The starting design is a 90-residue minibinder set against bacterial mannose-6-phosphate isomerase. Every structure and binding effect described here is computed, not measured.

Target sequence: MKKTLFSILLVGICMTGVANAKEKNPILLKQVYKKEELITLDKQKVAGGNGTLHGKFAFTRDMATEDEAIKEIGWMTLNKGESIGVHPHKNNEDTYIIVSGEGVFTDGSGKETVVKAGDVTIARPNQSHGLRNEKDEPLVFLDIIAQNHALKIEK

Starting design: SELEYYIEEYEYVMRRLRKLLRLLRRAQREGAGGGPSEEDEEEDENYNPADFANENAAQRRRRIAFRARYANESIEELATLAEIIAALLA

Predicted starting complex, target first:
Amino acid sequence: MKKTLFSILLVGICMTGVANAKEKNPILLKQVYKKEELITLDKQKVAGGNGTLHGKFAFTRDMATEDEAIKEIGWMTLNKGESIGVHPHKNNEDTYIIVSGEGVFTDGSGKETVVKAGDVTIARPNQSHGLRNEKDEPLVFLDIIAQNHALKIEK
Amino acid sequence: SELEYYIEEYEYVMRRLRKLLRLLRRAQREGAGGGPSEEDEEEDENYNPADFANENAAQRRRRIAFRARYANESIEELATLAEIIAALLA
Repeated sequence: MKKTLFSILLVGICMTGVANAKEKNPILLKQVYKKEELITLDKQKVAGGNGTLHGKFAFTRDMATEDEAIKEIGWMTLNKGESIGVHPHKNNEDTYIIVSGEGVFTDGSGKETVVKAGDVTIARPNQSHGLRNEKDEPLVFLDIIAQNHALKIEK
Repeated sequence: SELEYYIEEYEYVMRRLRKLLRLLRRAQREGAGGGPSEEDEEEDENYNPADFANENAAQRRRRIAFRARYANESIEELATLAEIIAALLA
């Protein structure tokens, strides 16, 4: 305990900047999530889908509080035959930004749209979506989940 | 004010740390074969047990380690924020 507290204090002082005497940590909260810090969290059969959603997250929505509008950010990969099943979003929004590969996005009406690098999808509150990869090339996309707390649920 | 800004940041990090500790306690109960408690299900729309339904032991250990790392980072942030607040009150 004592050694941990001492190390924490020293690290905090060192990490708070060169001008410690001048402005003393004007920005303390972490803003950069380095690639090496991302956490591999693979999820199986997401929303009734097939195989594995291969994720590398900066943070996940279960960690989020009402203070963060952005609840989750991560790099996702679906290999051939893998999918995220169609599922609804009630009080948040879920965006996919396609980085590489080709996928099939299913919207809340069941309409399927081919999505490719550069395409962006979103499920707004009360919308459903799914995504699958039918191709040999990996489907790589960014996943961003956000929530507008101005529409708080009544008790 | 500068003091109010850092107090608000301290309070924000405290809420984040409380959430992380709750997740760690929940993971401990799940590892011992316990189900979710009434507290775990209450008003946490961002916690979905289906996210972890097919988790194996190695994946579970990684998730716990991830939570513990972020809790330790929050502790470091709180210590630094407390020093700044104390300096501003002097």

Two binder helices and the loop between them meet the target. Binder K19, L20, L23, F66 and Y70 gather around target M63. Binder R15, D51, R67 and E73 form salt bridges with target D67, R61, D62 and K30, respectively. Each design makes replacements in the parent, the best binder so far.

## Design 1

E9->Y, Y70->H and E76->R: predicted binding deteriorates sharply versus the parent. In the parent, E9 rests on target L29, E76 grazes target I8, and Y70 lies against target Y33 and M63 while hydrogen-bonding to the A58 backbone. The variant cannot be placed reliably, so no single replacement can be blamed.

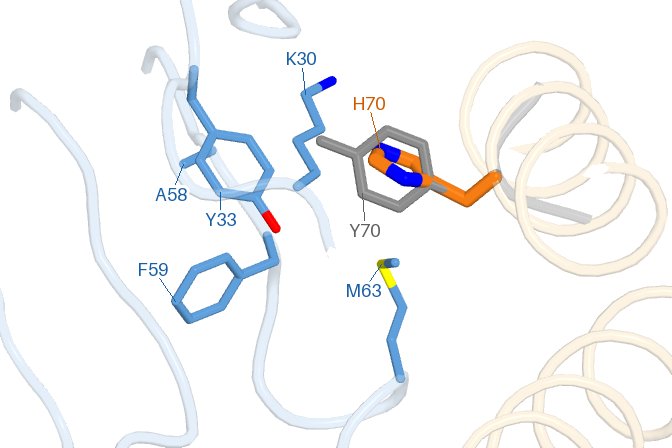
Y70->H, overlaid on the parent's pose near target Y33, A58 and M63, with the old side chain gray, the new one orange and target residues blue. The close-ups each come from a single predicted structure, whose polar contacts are dashed; the discussion ignores those that don't recur across predictions.

## Design 2

If we introduce R67->Y and T80->A, we see much tighter predicted binding. On helix 2, Y67 trades a salt bridge with target D62 for a hydrogen bond and lies against both D62 and M63. A tyrosine plausibly suits this pairing of acid and greasy methionine. The pose also shifts, and A80 meets target I27 where threonine had no lasting contact, so credit cannot be assigned. This becomes the parent.

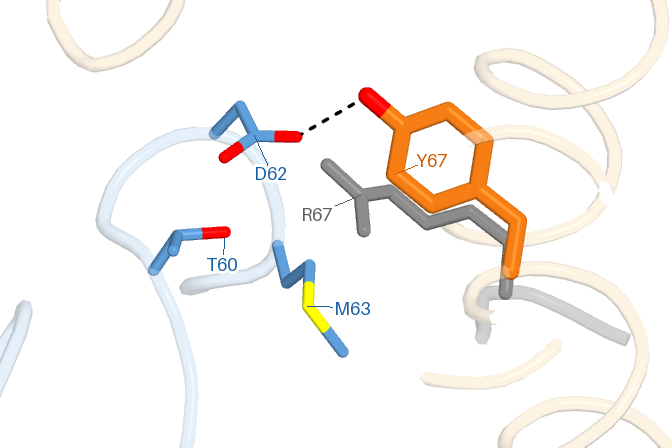
R67->Y beside target T60, D62 and M63.

## Design 3

In the E45->L, E77->R variant, the modelled bond with the target is far weaker than in the parent. Leucine cannot keep the loop's hydrogen bond to target Q147, and position 77 moves from target L29 to P26. As the binder shifts, Y70 loses target Y33 and A58, and E73 its bridge to target K30. These losses seem to outweigh a new bridge from R16 to target E68.

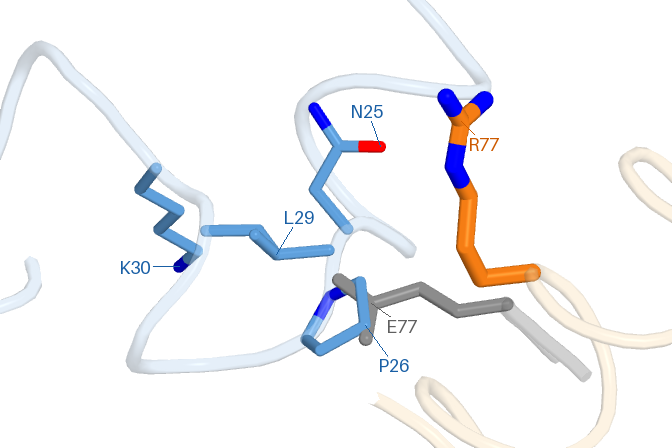
E77->R beside target N25, P26, L29 and K30.

## Design 4

According to the prediction, R16->N with Y67->T makes the binder much worse at holding the target. No trustworthy pose emerges. The parent's R16 only brushes target T65 and E68, so the likelier cause is that threonine cannot span target D62 and M63 as the ring does.

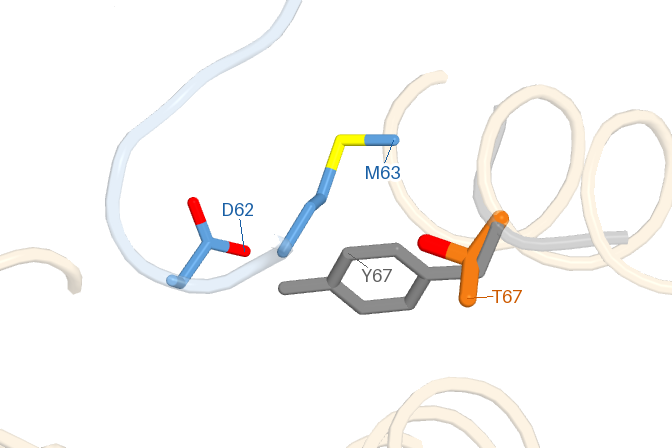
Y67->T, overlaid on the parent's pose near target D62 and M63.

## Design 5

D51->Y and Y67->N: computed binding falls far below the parent's. The replacements remove both the loop charge that pairs with target R61 and the ring covering target D62 and M63. Either loss could matter, and the new contacts are too uncertain to read.

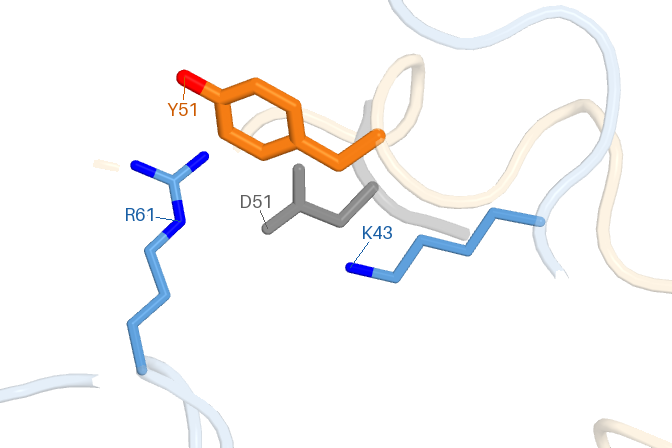
D51->Y, overlaid on the parent's pose near target K43 and R61.

## Design 6

With V13->I, Y70->K and E77->L, we see much looser predicted binding. I13 keeps its contact with target L29, and L77 spreads across target I27 to L29. K70 still touches target M63 but gives up Y33 and the A58 hydrogen bond, and its charge sits near target K30, probably repelling it. The shifted pose also separates Y67 from target M63 and breaks E73's salt bridge.

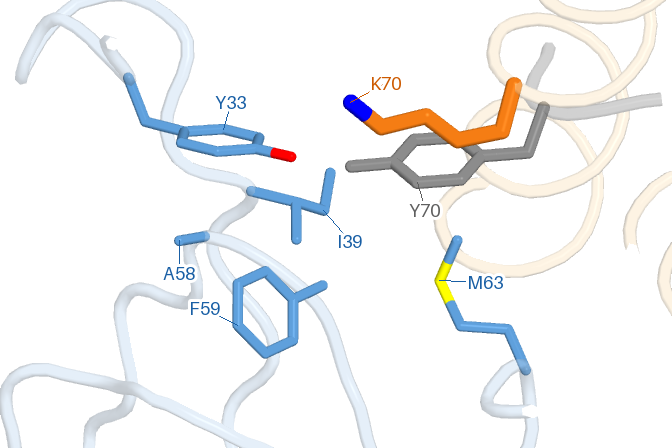
Y70->K among target Y33, A58, F59 and M63.

## Design 7

In the K19->I, E45->F, D51->L variant, the predicted bond is far weaker than the parent's. I19, on helix 1, still touches target M63 and T65 but lacks the amine that hydrogen-bonds to the target backbone at D62 and A64. F45 lets go of target Q147, and L51 meets target R61 without a salt bridge. Hydrophobic side chains appear to be poor substitutes for this set of polar links.

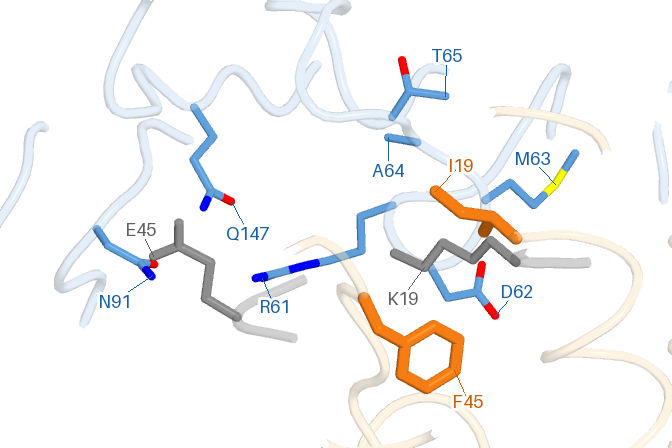
K19->I and E45->F with target D62, M63, A64, T65 and Q147.

## Design 8

The prediction has R16->Y with E77->Y holding the target much less well. Y16 reaches target I27, L28 and T65, while Y77 adds target K24 to P26. But the binder moves, parting Y70 from target Y33 and breaking E73's bridge to target K30. The added bulk may buy new contacts at the cost of more useful ones.

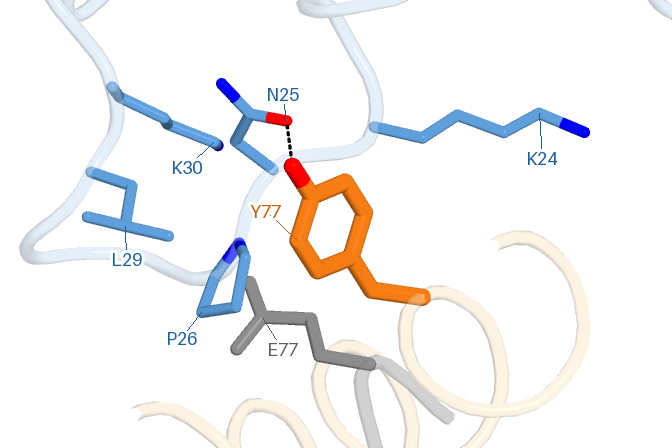
E77->Y beside target K24, N25, P26 and L29.

## Design 9

R16->L and E77->L: modelled binding deteriorates steeply. L16 settles against target P26, L28 and T65, and position 77 slides from target L29 to P26 as the pose changes. The contacts do not explain so large a drop.

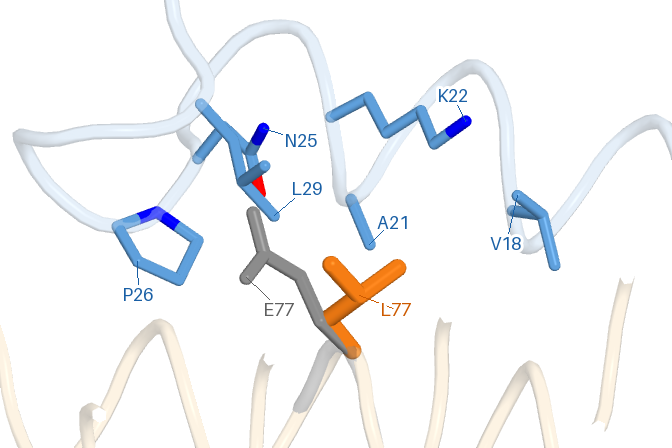
E77->L near target P26 and L29, with the parent overlaid on the new pose.

## Design 10

If we introduce D51->L and R69->V, the expected binding is much looser. L51 only skims target K43 and R61, losing the salt bridge, and V69 cannot supply arginine's hydrogen bond to the backbone of target E37. The shifted binder picks up contacts elsewhere, which apparently do not compensate.

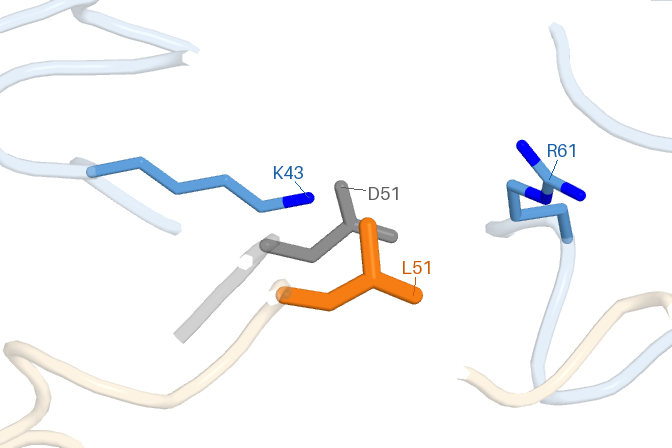
D51->L beside target K43 and R61.

## Design 11

In the E9->F, Q28->E, E77->A variant, the computed bond is stronger than in the parent. Both outgoing glutamates lie against target L29. Now F9 takes that leucine and A77 meets target L28, while binder E28 makes no lasting contact. Nonpolar side chains plausibly suit these leucines better, though no replacement is tested alone. The pose adjusts, and D51 gives up its bridge to target R61 and touches K43. This is the new parent.

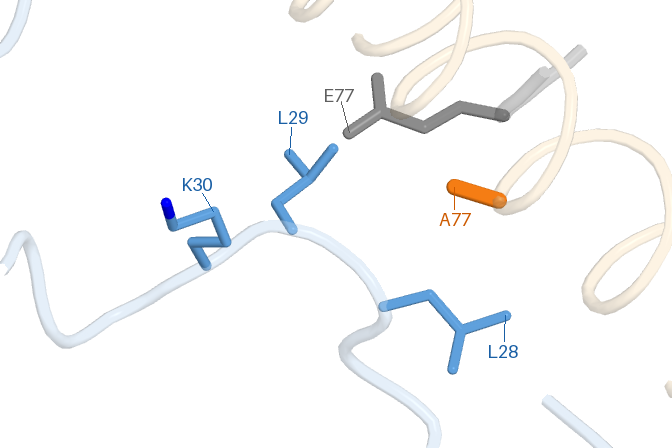
E77->A beside target L28, L29 and K30.

## Design 12

According to the prediction, Y6->L, R15->Y and L23->M leave the binder far worse at holding the target. In the parent, Y6 has no stable contact, R15 pairs with target D67, and L23 rests on target D62 and M63. The lost charge pair is a reasonable suspect, but without a dependable pose, a poor methionine fit remains possible.

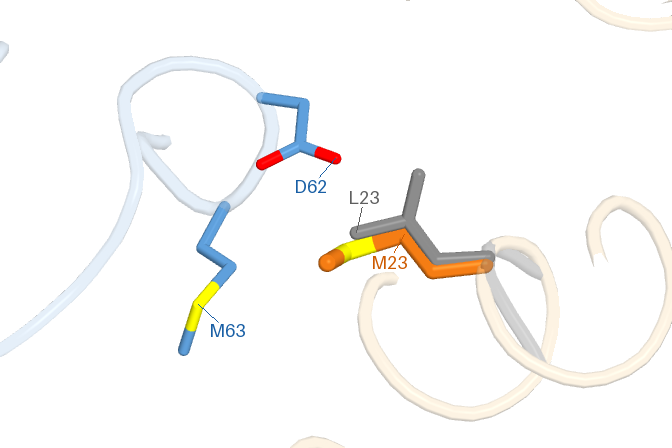
L23->M, overlaid on the parent's pose near target D62 and M63.

## Design 13

Y67->G and E83->D: predicted binding drops heavily, and the binder finds no convincing placement. E83 has no regular partner in the parent, whereas glycine strips away the side chain covering target D62 and M63 and may loosen helix 2. As in designs 4 and 5, suspicion falls on losing Y67.

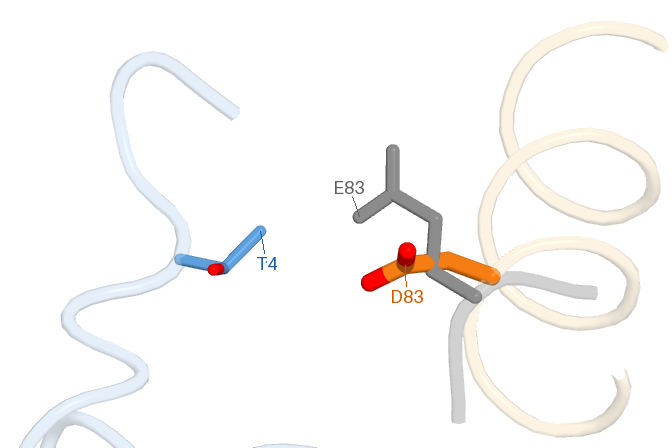
E83->D, overlaid on the parent's pose, with target T4.

## Design 14

With G31->L and Y70->H, we see tighter modelled binding. H70 preserves tyrosine's contacts with target Y33 and M63 and its hydrogen bond to the A58 backbone. L31 stays off the target, though it may steady helix 1. Elsewhere, I7 gains target L5 and R69 loses its bond to target E37. The source of the gain is unclear, but histidine is tolerated here, suggesting that design 1 suffers from its other replacements or its different parent. Both replacements carry forward.

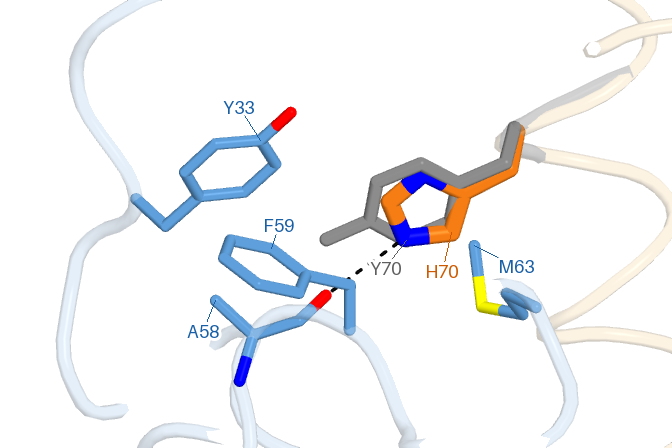
Y70->H among target Y33, A58, F59 and M63, with the earlier binder overlaid on the new pose.

## Design 15

In the R69->I, E83->M variant, the predicted bond is weaker than the parent's. Position 69 loses its faint touch on target E37, and position 83 exchanges contact with target A21 for a brush with N20. Binder F52 also leaves target L41, and these small losses may add up.

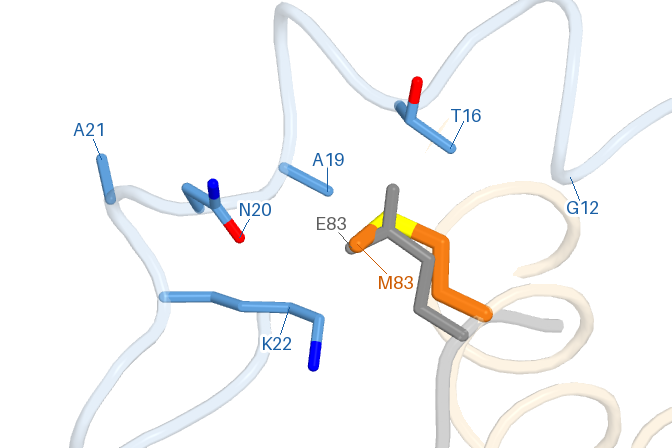
E83->M near target A19, N20, A21 and K22.

## Design 16

By the prediction, Y10->F with L23->I makes the binder worse at holding the target. I23 keeps leucine's contacts with target D62 and M63, but position 10 leaves target I8. Hydrogen bonds from E11 to target T4 and from E45 to target Q147 also go, perhaps outweighing a new one from E73 to target Y33.

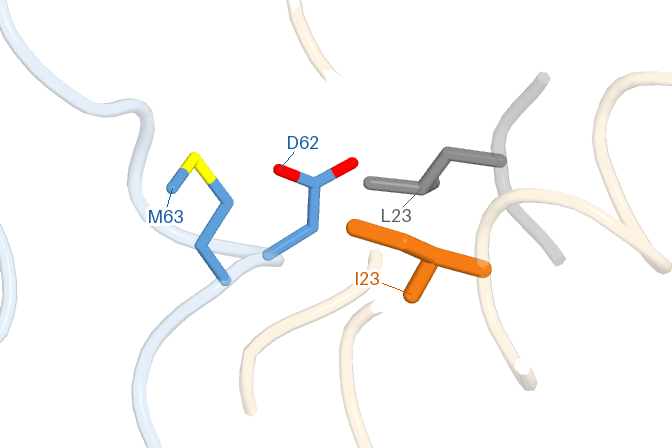
L23->I beside target D62 and M63.

## What the predictions favor

Design 14 ranks best, with predicted binding far better than the start's. It carries E9->F, Q28->E, G31->L, R67->Y, Y70->H, E77->A and T80->A.

Final design: SELEYYIEFYEYVMRRLRKLLRLLRRAERELAGGGPSEEDEEEDENYNPADFANENAAQRRRRIAFYARHANESIEALAALAEIIAALLA

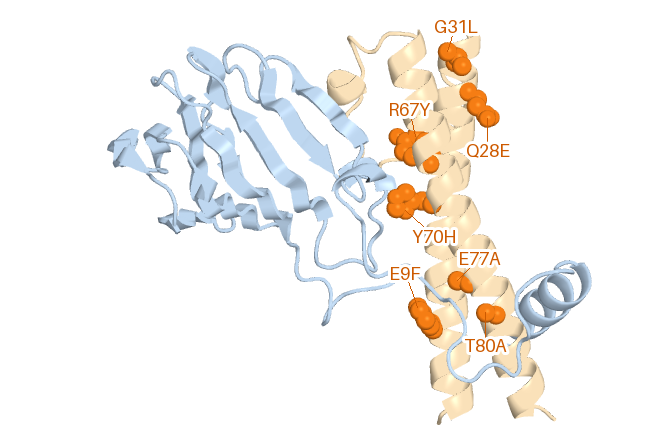
The final complex, with the target pale blue, the binder pale orange and side chains that differ from the start as orange spheres.

Because replacements come in groups, preferences at single positions are inferences. The predictions favor enclosing target M63 with binder L20, L23, F66 and two rings that can also hydrogen-bond: tyrosine at 67 and histidine or tyrosine at 70. Against target L28 and L29, they favor nonpolar residues, with phenylalanine at 9 and a small alanine at 77.

Around these patches they favor polar partners: R15 for target D67, K19 for the target backbone at D62 and A64, E45 for target Q147, and D51 for target K43 or R61. They disfavor making those positions hydrophobic, shrinking Y67, placing lysine at 70 near target K30, or combining large hydrophobic residues at 16 and 77, where new contacts come with a shifted pose and weaker predicted binding.